Engineer: The site mixes exposed aromatic rings with polar and charged side chains, mostly on helices, so a binder has to cover greasy surface without stranding polar groups. The target is a putative bacterial pterin-4-alpha-carbinolamine dehydratase.

Target sequence: MAERDPLTAAEVRENLAHWEGWSGDTSRISKTYQLDYYTSIEVINEVAEVAQRLQHHPDIDIRWERLHFSMTTYTAGGVVTPLDFKLVAEIERIAAAHGATTAA

Starting minibinder, 79 residues: DNVSGLFIYRVRKDGLPGAIFVLLDGDTLTRDYIDARGNVETSELPLSPADARDAAAVRRRADAFARRFAAERGIEVLN

Predicted structure:
Amino acid sequence: MAERDPLTAAEVRENLAHWEGWSGDTSRISKTYQLDYYTSIEVINEVAEVAQRLQHHPDIDIRWERLHFSMTTYTAGGVVTPLDFKLVAEIERIAAAHGATTAA
Amino acid sequence: DNVSGLFIYRVRKDGLPGAIFVLLDGDTLTRDYIDARGNVETSELPLSPADARDAAAVRRRADAFARRFAAERGIEVLN
Repeated sequence: MAERDPLTAAEVRENLAHWEGWSGDTSRISKTYQLDYYTSIEVINEVAEVAQRLQHHPDIDIRWERLHFSMTTYTAGGVVTPLDFKLVAEIERIAAAHGATTAA
Repeated sequence: DNVSGLFIYRVRKDGLPGAIFVLLDGDTLTRDYIDARGNVETSELPLSPADARDAAAVRRRADAFARRFAAERGIEVLN
């Protein structure tokens, strides 16, 4: 199951560079969006649907108009895997459709 | 020393965002194209064992596998 295989530090660094505002290391990657509170709820619901289809769920933290996603693959020992980056791509697509911006 | 096995391409088709993932699984490259609606199209490209162990070969083959597919489908690669 290659998509749940641990990524190297170089792989994480290289693939994070494709996505504005995403940061982390081999243990965890994350981003915070700036988005209206109720619009954030819509984004969370759409992300949850994708996460269920992927069988892979991010940690989600919402505080006012800041929506934070964080992820790691616990079943691979708490390391970042290709599946975490698939989740990044889906979150970016959904967030963009709702007008989210990268939080400062 | 570890061979990179994941190659991601941010893409756009008809003005809408998507992504292509190429993942090395054993000796086979798997390409997932995720369109703007979240639909996924998957294809595979087997590599020789020698190519699968060669980091430069894997990168070249993965890049070609993604970019040729994108070109054939009118998909713009952004990275």

Analyst: Every structure and effect here is a computed prediction, unconfirmed by experiment. Each variant carries swaps in the binder and is compared with the reference, the best design so far.

Engineer: What happens with F21M and D32R together?

Analyst: Binder F21, on strand 2, lies against target F85, K86 and A89, while D32, on strand 3, forms a salt bridge with that lysine. The modelled interface deteriorates sharply, and no reliable pose emerges. Arginine may repel the lysine, but the swaps cannot be judged separately.

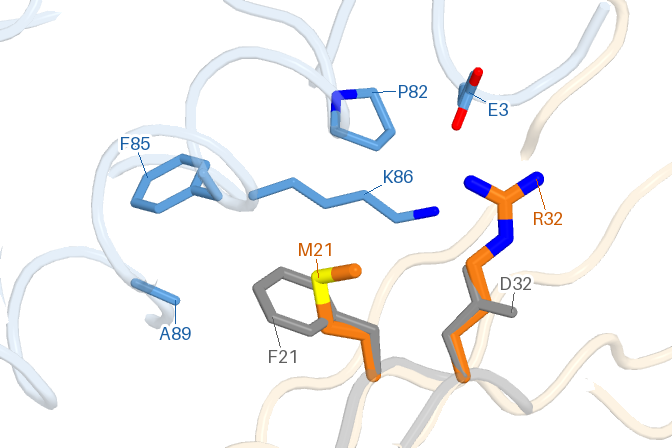
F21M and D32R laid onto the reference pose near target F85, K86 and A89, with old side chains gray, new ones orange and target residues blue. Here and below, any dashes link polar atoms that lie close in one sampled model; some don't hold up in repeat predictions, and the text doesn't count them.

Engineer: And I8V, on strand 1?

Analyst: I8 touches target N15, W19 and F85 and makes a backbone hydrogen bond to H18. Predicted affinity decreases. Valine reaches only target H18 and W19, so it probably gives up packing with nothing in return.

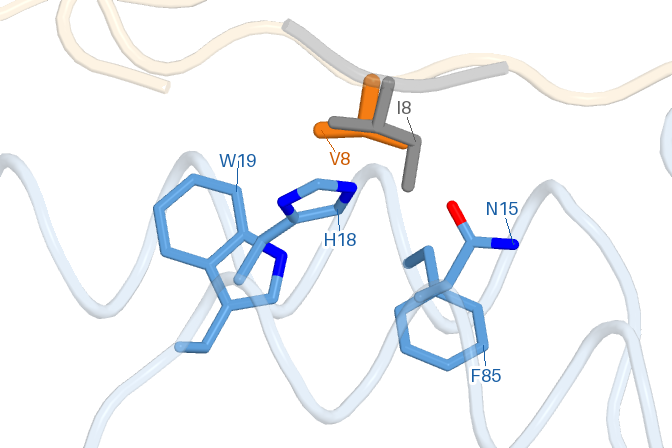
I8V beside target N15, H18, W19 and F85.

Engineer: How about F21L with R37E?

Analyst: F21 covers target F85, K86 and A89; R37, in a binder loop, grazes target R93. The predicted effect is positive, and both swaps enter the reference. L21 keeps only target K86, E37 still grazes R93, and binder I34 now meets target E90. The smaller leucine may let the sheet settle differently, though this variant doesn't isolate it.

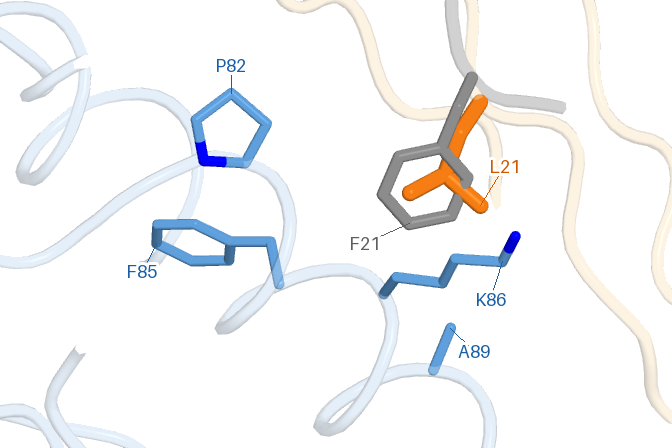
F21L with target P82, F85, K86 and A89.

Engineer: What do G38D and R59K do?

Analyst: G38, on strand 4, skims target R53, E90 and R93, and R59, on helix 2, pairs with target E14. Predicted affinity decreases steeply. D38 forms salt bridges with both target arginines but sits near the like-charged E90, while K59 has no lasting contact. Binder P17 gains target A96, but binder I8 and R10 lose contacts with target H18. Repulsion and the lost interactions may outweigh the new bridges.

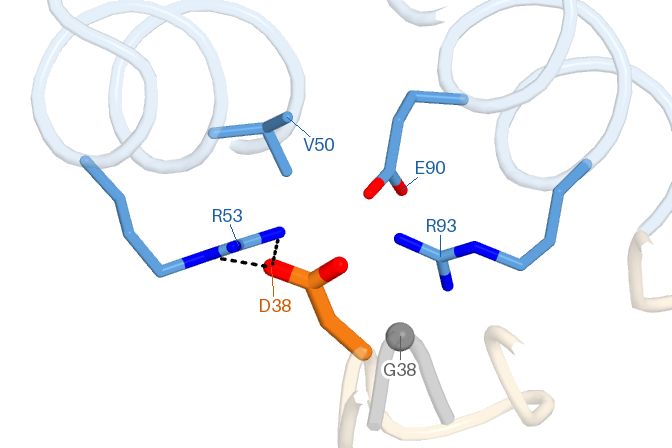
G38D among target R53, E90 and R93.

Engineer: And G38Y alone?

Analyst: It replaces the same glycine next to target R53, E90 and R93. The predicted effect is strongly negative, and the binder cannot be placed with confidence. This position may have little room for a side chain, or need glycine's backbone freedom.

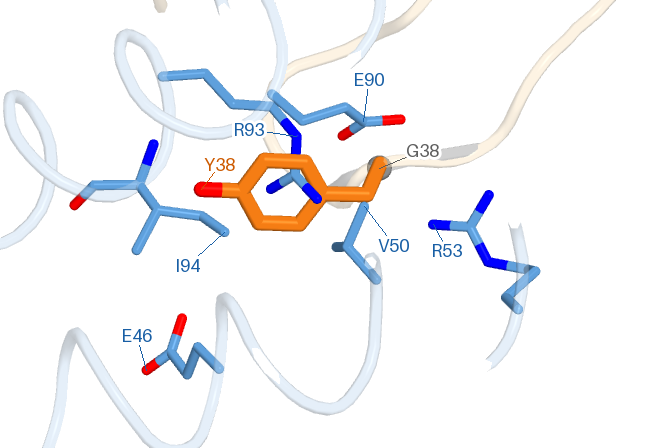
G38Y laid onto the reference pose near target V50, R53, E90 and R93.

Engineer: What about D25A with I34V?

Analyst: D25, on strand 2, rests on target A2, and I34, on strand 3, on target E90. The modelled interface deteriorates greatly, leaving no trustworthy pose. Both swaps shorten a contacting side chain, and either could be responsible.

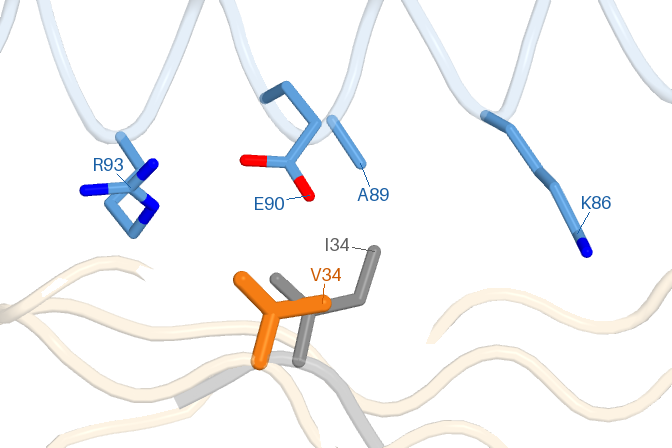
I34V near target K86, A89, E90 and R93.

Engineer: How does L6M fare?

Analyst: L6, on strand 1, nestles among target L7, N15, P82 and F85. Here predicted affinity decreases. Methionine has the same neighbours, but binder I8 stops packing against target H18. A more flexible side chain may seat the strand less firmly.

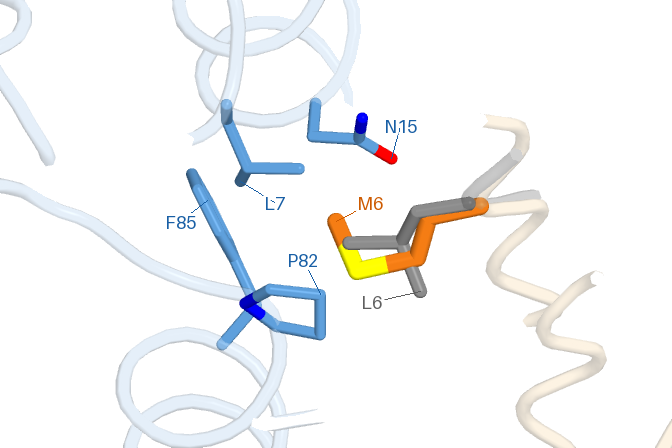
L6M among target L7, N15, P82 and F85.

Engineer: And L6F?

Analyst: Starting from that same leucine against target L7, N15, P82 and F85, the modelled interface improves, so F6 is carried forward. The ring keeps those partners. Binder I8 gains a backbone hydrogen bond to target N15, and binder A19 meets target W19. The broad, rigid ring probably fills the patch better. I8 again loses its packing with target H18, so that loss alone is unlikely to explain methionine's result.

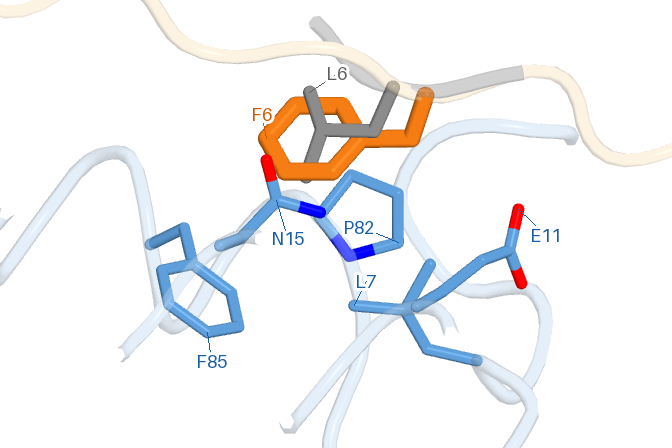
L6F among target L7, N15, P82 and F85.

Engineer: What comes of F6Y with L23R?

Analyst: F6 occupies that patch, and L23, on strand 2, touches target A2, E3 and P82. There is a large decrease in predicted affinity, with no dependable pose. Both swaps bring polar groups toward nonpolar surface around target P82, where shedding water could be costly.

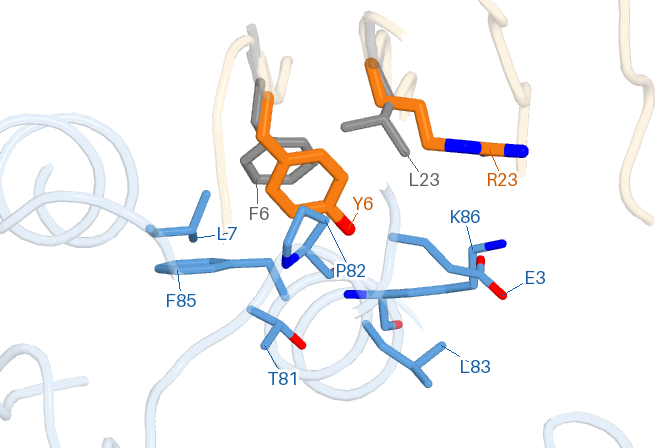
F6Y and L23R laid onto the reference pose near target E3, L7, P82 and F85.

Engineer: And L45E, on strand 4?

Analyst: L45 has no persistent contact with the target. The predicted effect is about neutral, and the reference stands. Glutamate finds no partner either, presumably being too far away.

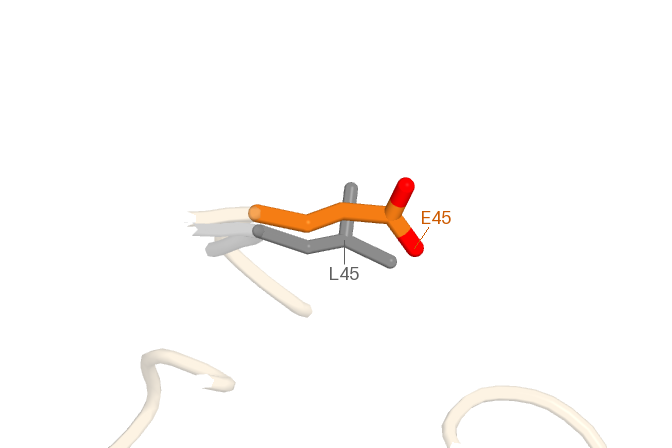
L45E, with no target residue close enough to draw.

Engineer: What does I8T do?

Analyst: I8 now lies against target N15, W19 and F85, with its backbone bond to N15. Predicted affinity increases, and T8 joins the reference. Threonine lets go of target F85 but keeps the rest and adds hydrogen bonds to N15 and W19. Binder F6 also gains a backbone bond to target N15. Valine is similar in size, so the hydroxyl is the likely difference, although valine sits in an earlier background.

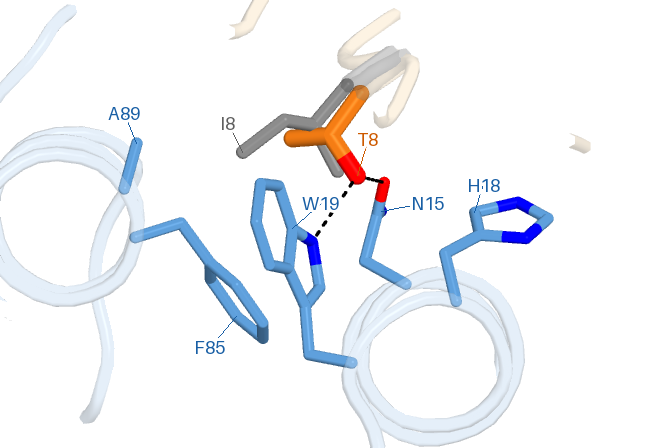
I8T beside target N15, H18, W19 and F85.

Engineer: How about L21H?

Analyst: L21 leans on target K86. The predicted effect is negative. Histidine touches target F85 as well as K86, and binder T8 also reaches that ring, but binder I34 loses target E90. As with phenylalanine, a ring here may keep strand 3 from settling.

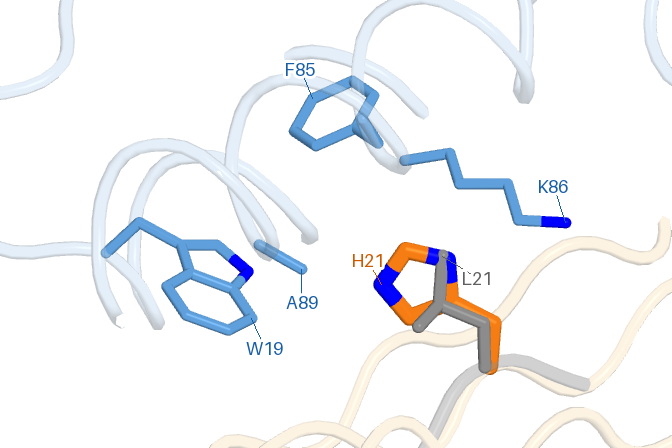
L21H near target W19, F85, K86 and A89.

Engineer: And E37R, restoring the original residue?

Analyst: E37 only brushes target R93. Predicted affinity is essentially unchanged, so E37 stays. Arginine brushes it just as lightly. Charge seems unimportant here, which points to F21L as the source of the earlier paired gain.

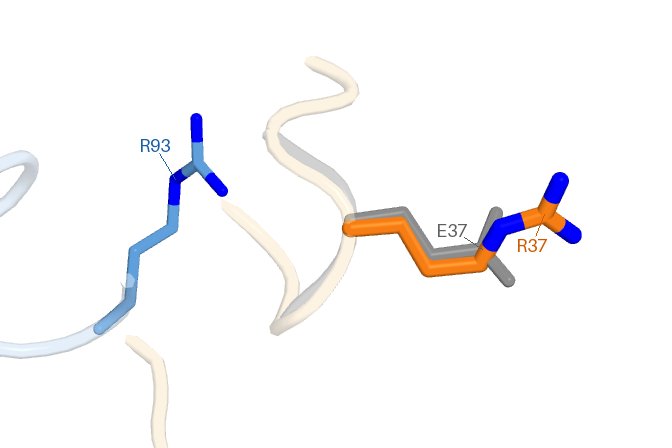
E37R beside target R93.

Engineer: What about S43V?

Analyst: S43, on strand 4, makes no regular contact with the target. The modelled interface holds level, and the swap is not kept. Valine doesn't engage either, and added packing between binder S4 and target E11 apparently matters little.

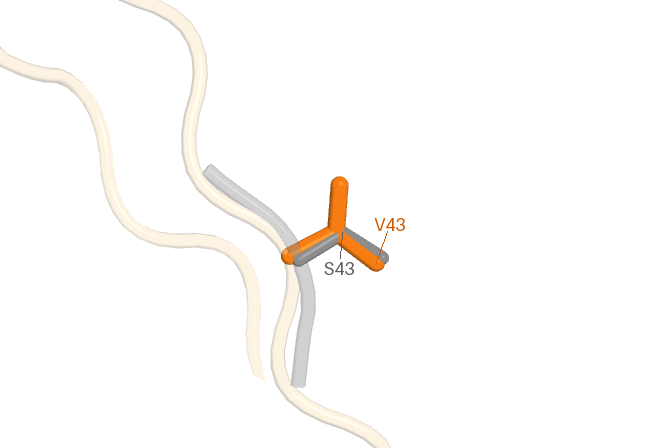
S43V, with no target residue near enough to show.

Engineer: And L45E again, now with T8 present?

Analyst: L45 still lacks a stable target partner. Predicted affinity stays about the same, and leucine remains. Glutamate again appears to lie outside the interface.

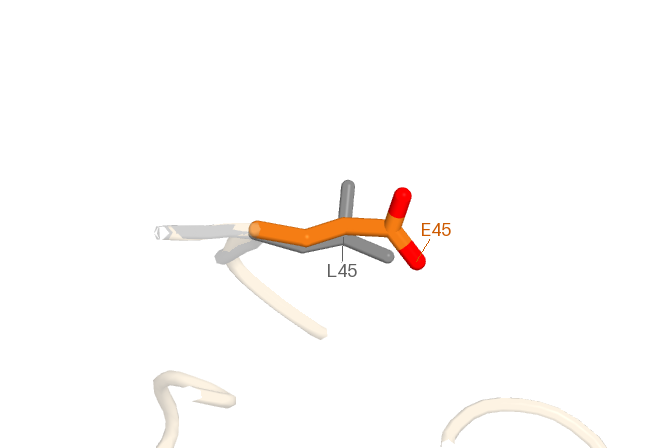
L45E, with no target residue within drawing range.

Engineer: What happens with S4Y?

Analyst: S4, in a binder loop, hydrogen-bonds to target E11. The predicted effect is roughly neutral, so serine stays. Tyrosine merely skims target T8 and E11, while binder T8 gains a backbone bond to target H18, which may offset the lost bond.

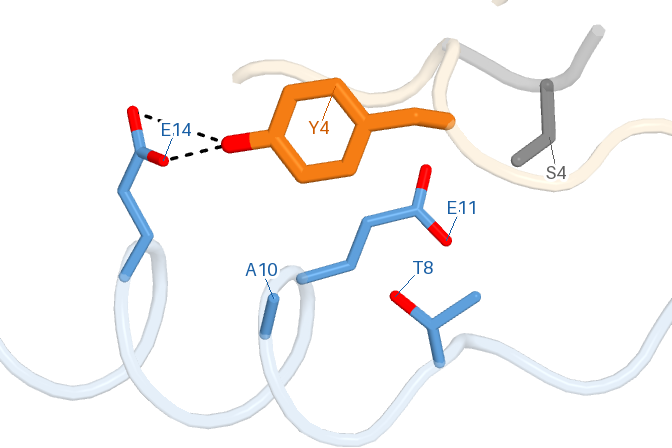
S4Y near target T8, A10, E11 and E14.

Engineer: Which design comes out best overall?

Analyst: The one carrying L6F, I8T, F21L and R37E. Its modelled interface is confident and improves greatly on the start.

Final sequence: DNVSGFFTYRVRKDGLPGAILVLLDGDTLTRDYIDAEGNVETSELPLSPADARDAAAVRRRADAFARRFAAERGIEVLN

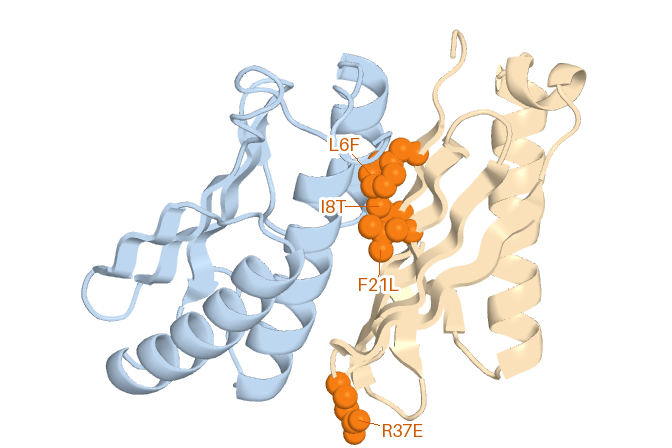
The final complex, with the target pale blue, the binder pale orange and side chains that differ from the start as orange spheres.

Engineer: So what does this target want from a binder?

Analyst: On strand 1, the predictions favor phenylalanine at position 6, against target L7, P82 and F85, and threonine at 8, hydrogen-bonding to target N15 and W19. At binder position 21 they prefer leucine to a ring, with I34 reaching target E90, and at 38 they prefer glycine.

They also favor keeping binder L23 and D25 against the target's N-terminus, and the salt bridges from binder D32 to target K86 and binder R59 to target E14, though that evidence comes only from paired swaps. They argue against methionine at binder position 6, valine at 8, bulk at 38 and, less certainly, polar groups near target P82. Binder positions 4, 37, 43 and 45 tolerate the swaps tried without predicted benefit.